Designing a minibinder against a HIT domain protein

Target, a HIT domain-containing protein from Actinomycetes: MATDPDCLFCSIAAGSMGVEFVYADADVVAFRDIAPKAPVHLLVIPRQHFRDVRELAGDPAAGAALLAGVAAVAEQERLPYFTTVFNTGAESGQSVFHVHAHLLSGSGQIWAHGG

Starting binder, 94 residues: NPIVEARLDLLRRLLRRMDQGEPEESSGQINRLLEEMAGSPDPANRRVFRRLVRYMEERGLIEFEEDSGRFRFSGPLEEYLEVLDAVEEEERRQ

The predicted pose of the binder on its target:
């Protein structure tokens, strides 16, 4: 499983940063965003290092594992509805280049124009 | 405190990467790491955050940008490393 020791999210997934997991399995971990934008705001990340959705798309099994992780977190947290967001690139708001799904719930429609 | 040590070690590595010409990616991670320390439930991490910011500001190594809510990093690597060393030494004396 490829990881980057200079990546904050790799270190979080390894358990070395003292971040409490809401969910963890062999492929993914989930934890609370430090600056939540909704009443429920979780980050779901692969343990393996992929910079963004573009890189993740090159590994279909990892992509499926991440999406399964999102669904598992939503089930565990009893979220009947939620929004999942991936930001790709600094201009779209990505600040850590380890792919992460934002899982958002409790604020109605987060994306007024989005699909 | 092993979490403080791990965070300071990662911070050193990110500062070295920033010095090697990866400022956007490194700056984003450094800011996120500082934010994690500032919001930590562990007082030691919050204390380390405050000392890092204070010492870096005193040396002109960081500038807080109010419009983004992030720090800008514009100093030489050696001075950042001196600050981290000083903060780590002070924490070991706790």
């Amino acid at each position: 499983m490829a990881t980057d020791p200079d990546c904050l999210f790799c270190s979080i997934a390894a358990g070395s940063m003292g971040v409490e997991f809401v969910y963890a399995d062999a492929d993914v971990v989930a934890f609370r965003d430090i600056a939540p934008k909704a009443p429920v705001h979780l980050l779901v990340i692969p343990r393996q290092h992929f910079r963004d959705v573009r890189e993740l798309a090159g590994d279909p099994a990892a992509g499926a594992a991440l999406l399964a992780g999102v669904a598992a977190v939503a089930e565990q947290e009893r979220l009947p509805y939620f929004t999942t967001v991936f930001n790709t690139g600094a201009e779209s708001g990505q600040s850590v280049f380890h792919v992460h799904a934002h899982l958002l719930s409790g604020s109605g429609q987060i994306w007024a124009h989005g699909g | 405190n092993p979490i403080v040590e791990a965070r300071l070690d990662l911070l050193r590595r990110l500062l070295r990467r920033m010095d090697q010409g990866e400022p956007e990616e490194s700056s984003g991670q450094i800011n996120r790491l500082l934010e994690e320390m500032a919001g930590s439930p562990d007082p030691a991490n919050r204390r380390v955050f405050r000392r890092l910011v204070r010492y870096m500001e005193e040396r002109g190594l960081i500038e807080f940008e109010e419009d983004s809510g992030r720090f800008r990093f514009s100093g030489p690597l050696e001075e950042y490393l001196e600050v981290l060393d000083a903060v780590e030494e002070e924490e070991r004396r706790q």

The site combines hydrophobic target residues (L8, F9, M17, I34, V96) with acidic D4 and D6 and basic R51. The binder's first helix meets mainly target D6 and M17, and its second meets L8, I34 and V96. Every structure here, and every gain, loss or lack of change, is a computational estimate rather than a measurement. Each trial makes substitutions in the parent, the best binder so far.

Trial 1. What does A6G+L33I do?

Prediction: The pair is strongly deleterious. Binder position 6 still grazes target M17, and I33 keeps the contact with target L8, so the contacts explain little. Glycine and β-branched isoleucine may both weaken their helices.

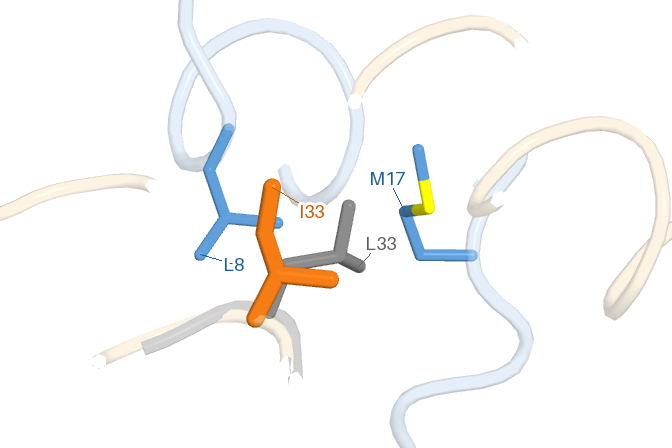
L33I with target L8 and M17, the old side chain in gray, the new in orange and target residues in blue. Throughout, dashed lines are the polar contacts of just the one model drawn; the text goes by what most predictions agree on, which may be fewer bonds.

Trial 2. How does L10A+L33F fare?

Prediction: It comes out far behind, with no reliable placement on the target. In the parent, both leucines touch target L8, and L10 also meets target D6 and M17. Alanine may leave a gap, or phenylalanine may crowd the site.

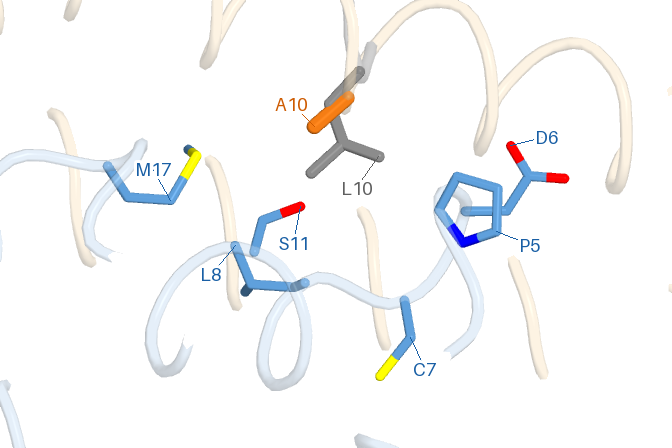
L10A with target D6, L8 and M17.

Trial 3. What follows from Q29N, in the second helix?

Prediction: It is expected to stabilize the complex and is carried forward. The shorter amide keeps a hydrogen bond to the target's L8 backbone but loses the one to D6 and the contact with V96. Binder L14 now reaches target D6, perhaps reflecting a closer fit.

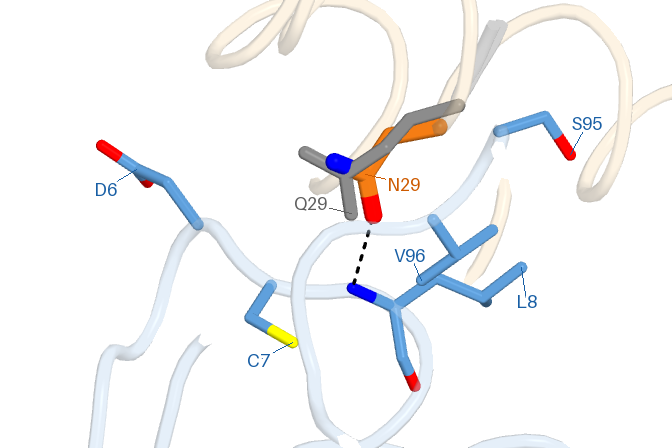
Q29N with target D6, L8 and V96.

Trial 4. What about R7Y+R13G, in the first helix?

Prediction: Computed binding is greatly reduced, and the binding mode is uncertain. The parent's R7 and R13 hydrogen-bond to the target backbone at M17 and P5, respectively, and R13 forms a salt bridge with target D6. Losing either arginine could be responsible.

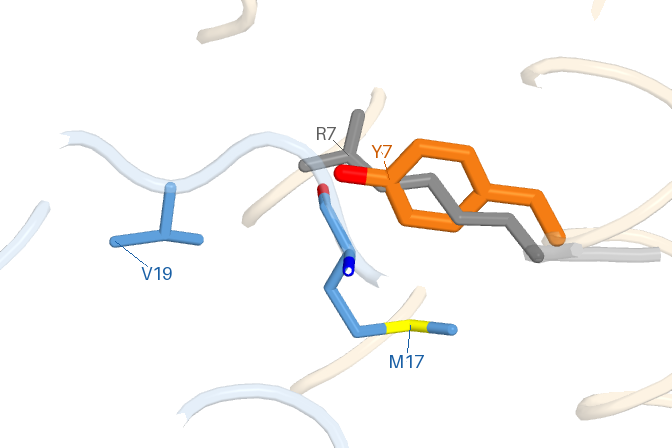
R7Y, laid onto the parent's pose, with target M17 and V19.

Trial 5. How does L10K+G28H compare with the parent?

Prediction: It falls far behind and cannot be placed with confidence. Lysine brings a charge where leucine lay against target L8 and M17, while histidine adds bulk where glycine skimmed target S95 and V96. Either might disrupt the fit.

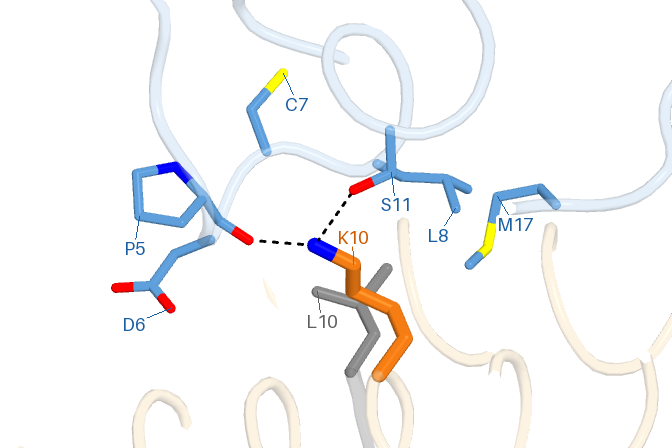
L10K with target D6, L8 and M17.

Trial 6. What is the effect of R13E+L33W?

Prediction: The modelled complex is severely destabilized, leaving no dependable structure. Glutamate probably repels target D6, the arginine's former partner, and tryptophan may be too large for the space beside target L8.

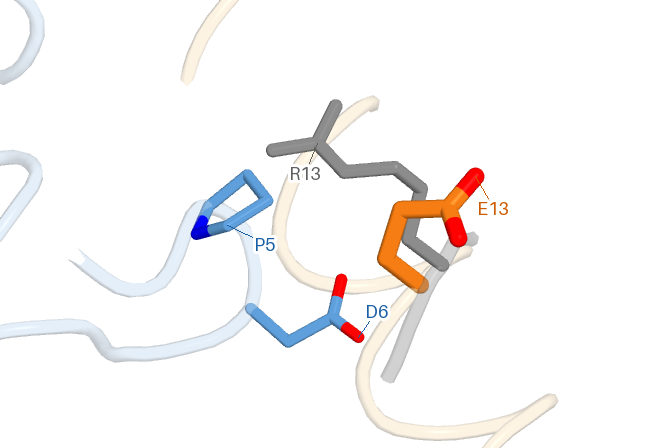
R13E with target P5 and D6.

Trial 7. What happens with E24P+R32F, in the second helix?

Prediction: The pair is highly deleterious. F32 retains target L8, F9 and V96 and exchanges I34 for F31 and L43, while binder L14 leaves target D6. Position 24 stays marginal to the interface, but proline could distort the helix, so the phenylalanine cannot be judged separately.

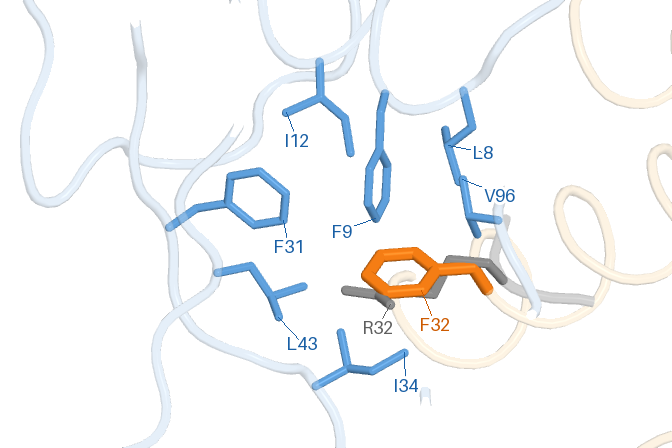
R32F with target L8, F9, F31, I34, L43 and V96.

Trial 8. Where does I3V+E36L land?

Prediction: It comes out ahead and becomes the parent. Binder E36 only brushed target V19 and I34, whereas L36 rests against target L8 and V19, and binder N29 gains packing with L8. V3 keeps target G18 but releases M17. Better hydrophobic coverage is a plausible cause, though neither substitution is tested alone.

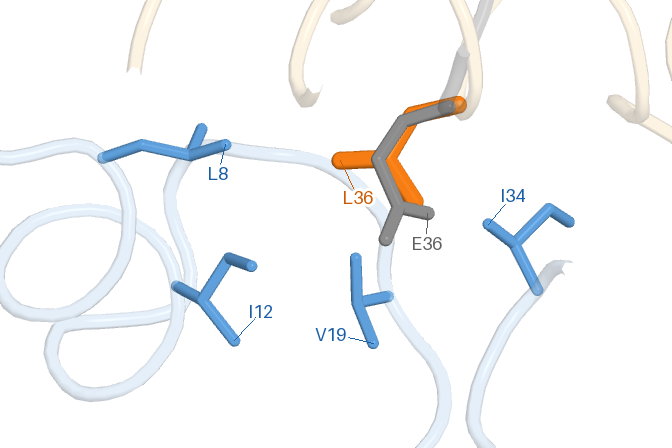
E36L with target L8, V19 and I34.

Trial 9. What does N29Q+E63R change?

Prediction: The pair is roughly neutral, and the parent stays. Glutamine regains the target's D6 backbone and V96, but binder L14 and L33 lose their contacts with target D6 and L8, possibly an even trade. Binder position 63, on a strand, makes no lasting contact.

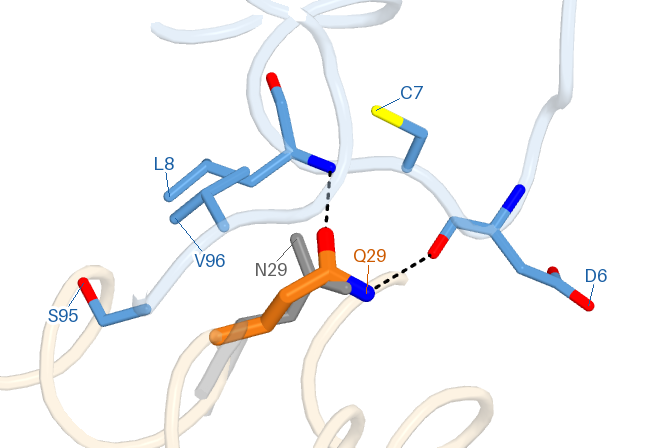
N29Q with target D6, L8 and V96.

Trial 10. How does L10I+L14F turn out?

Prediction: Modelled binding is reduced. I10 keeps only target M17, and binder L36 loses target L8. F14 spreads over target D6, C7 and L8, and binder N29 adds a hydrogen bond to the D6 backbone, but these apparently do not compensate.

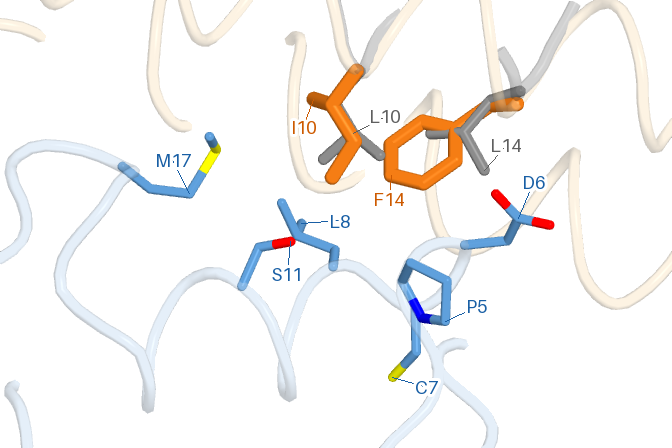
L10I+L14F with target D6, C7, L8 and M17.

Trial 11. What results from V4L+R32Y?

Prediction: The pair is beneficial, and both substitutions are kept. Tyrosine gives up the arginine's salt bridge with target D33, retains target L8, F9 and V96, and adds I34. An aromatic ring plausibly suits this hydrophobic patch. Binder position 4 makes no persistent contact, though L4 could help its helix.

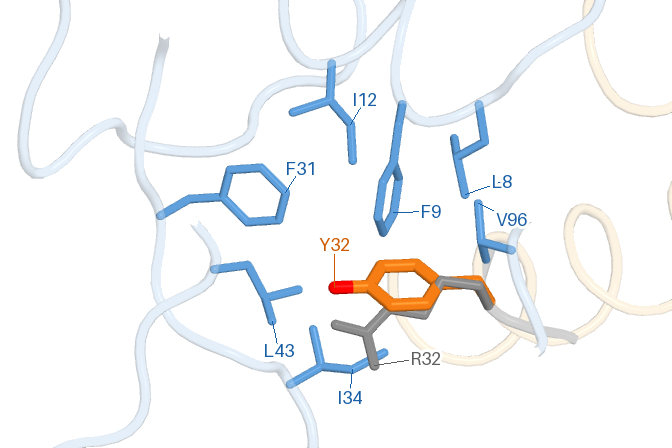
R32Y with target L8, F9, I34 and V96.

Trial 12. And P2R+E35R?

Prediction: Expected binding is essentially unchanged, so the parent remains. Binder position 2 has no stable contact. Position 35, in the second helix, leans on target I34 with either charge, suggesting that charge matters little there.

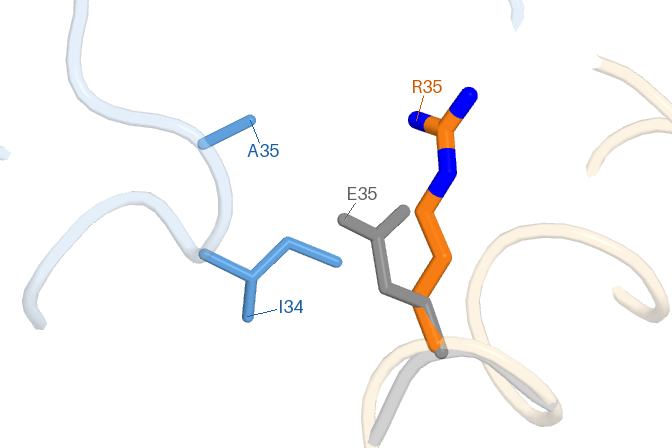
E35R with target I34 and A35.

Trial 13. What does E35Y do?

Prediction: It is about neutral and is not adopted. Tyrosine touches target I34, as glutamate does, and the ring finds no additional partner.

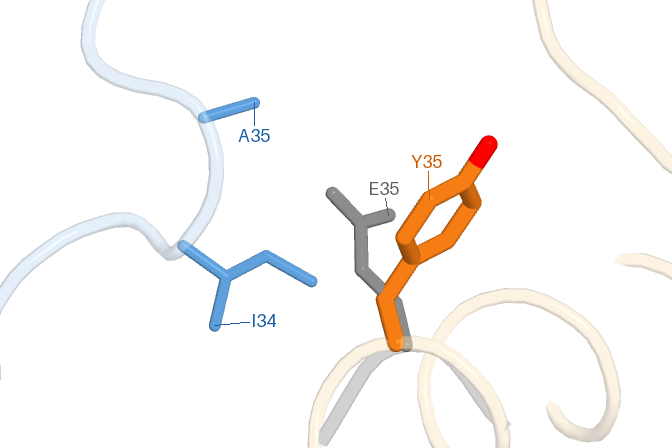
E35Y with target I34 and A35.

Trial 14. How does L10Y fare?

Prediction: It is expected to destabilize the complex greatly. Tyrosine keeps target D6, L8 and M17 and adds hydrogen bonds to the backbone of D6, C7 and L8. However, binder R17 loses its salt bridge with target D4, and binder E25 its packing against target R51. The larger ring may shift the binder out of position.

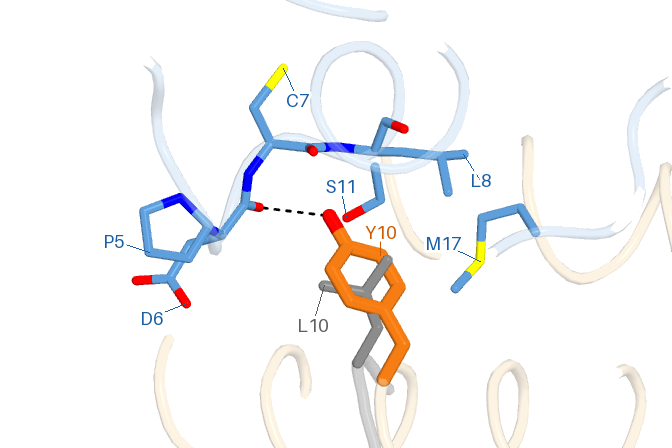
L10Y with target D6, C7, L8 and M17.

Trial 15. What comes of E25G+L33E?

Prediction: It trails the parent by a wide margin. Glycine removes the salt bridge with target R51 and most of the contact with F97, while E33 sets a charge against hydrophobic target L8. Either could outweigh the new contacts of binder V3 and E24 with target M17 and R51.

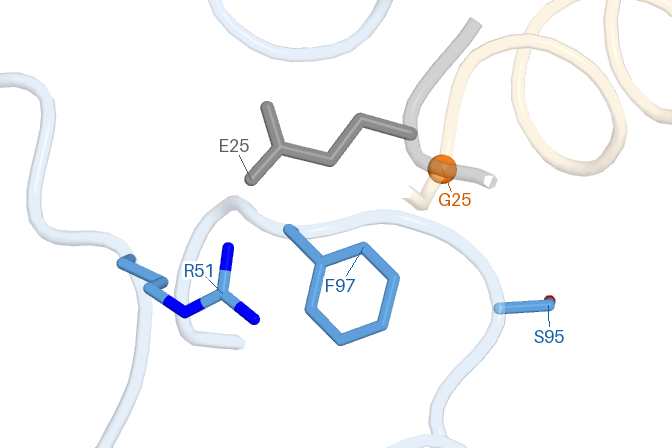
E25G with target R51, S95 and F97.

Trial 16. How does E35I+R70Q compare?

Prediction: It comes out about level, and the parent is retained. I35 still meets target I34, and binder position 70, on a strand, loses only a glancing contact with target S95.

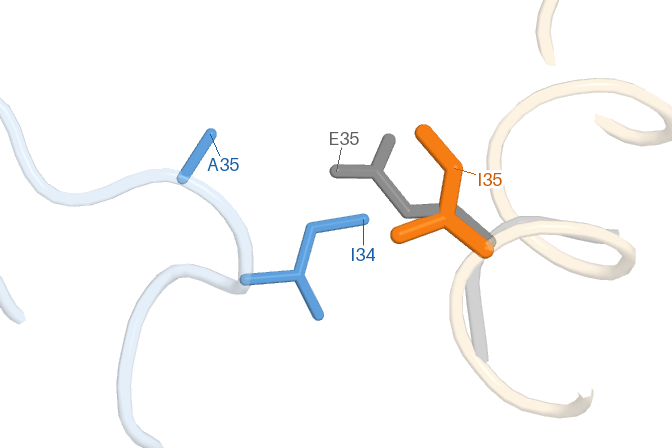
E35I with target I34 and A35.

Trial 17. What is the effect of N29S?

Prediction: Computed binding is about unchanged, and N29 stays. Serine touches target L8 without the backbone hydrogen bond, and binder L33 loses its contact with L8. That hydrogen bond therefore seems dispensable.

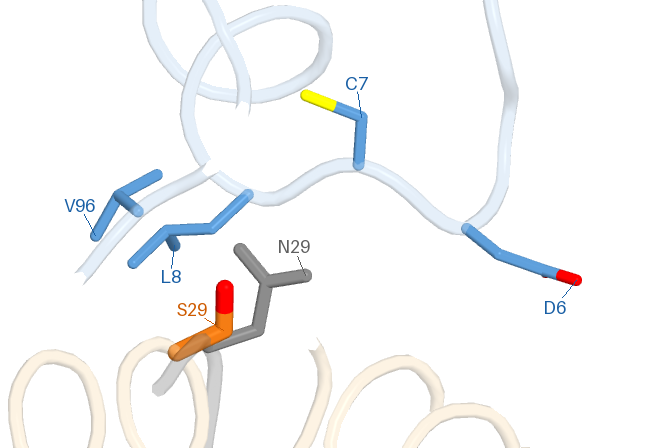
N29S with target D6, L8 and V96.

Trial 18. What happens with R7F+R17K?

Prediction: The pair is deleterious. F7 lies against target M17 but cannot hydrogen-bond to its backbone, and K17 pairs with target D6 but no longer D4. Binder V3 regains target M17. The loss may reflect arginine's greater reach and hydrogen-bonding capacity at either position.

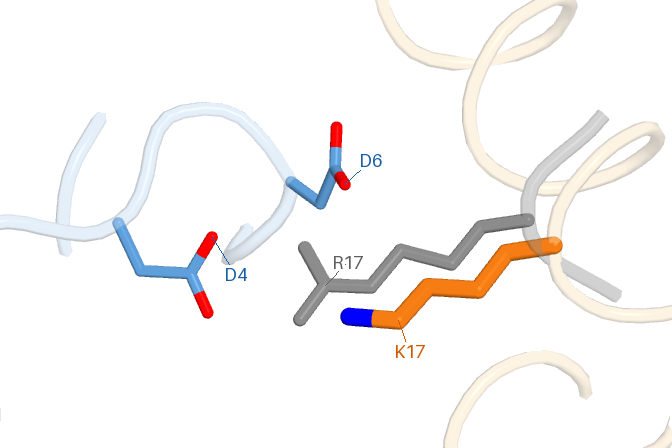
R17K with target D4 and D6.

The best design carries I3V+V4L+Q29N+R32Y+E36L. It comes out far ahead of the start in the prediction, with a confidently modelled interface.

Final binder: NPVLEARLDLLRRLLRRMDQGEPEESSGNINYLLELMAGSPDPANRRVFRRLVRYMEERGLIEFEEDSGRFRFSGPLEEYLEVLDAVEEEERRQ

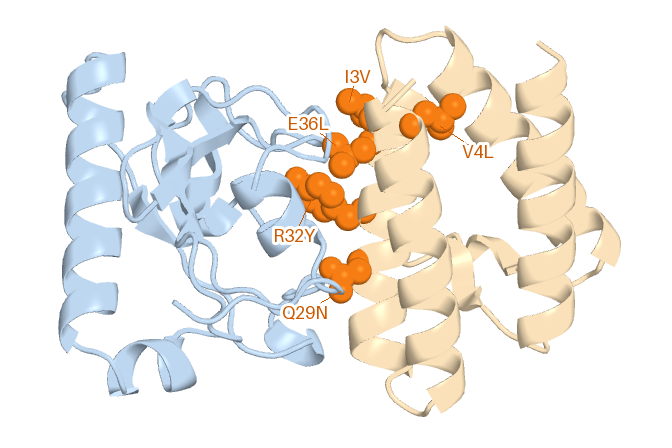
The final complex, with the target in pale blue, the binder in pale orange and side chains that differ from the start as orange spheres.

The predictions favor a hydrophobic cluster around target L8, built from binder L10, L33 and L36, with Y32 also covering target F9, I34 and V96. Polar contacts surround it: binder R7 bonds to the target's M17 backbone, R13 and R17 engage the acidic loop bearing target D4 and D6, and E25 pairs with target R51. Most of these preferences are inferred from paired substitutions. At binder position 29, asparagine comes out ahead of glutamine when changed alone, and serine does about as well as asparagine. Position 35 accepts charged, aromatic and aliphatic side chains.

The predictions argue against changing the size or shape of binder L10, even for extra hydrogen bonds. They also suggest avoiding charge or extra bulk at position 33, glycine or proline substitutions in the contact helices, and replacement of binder R7, R13 or R17.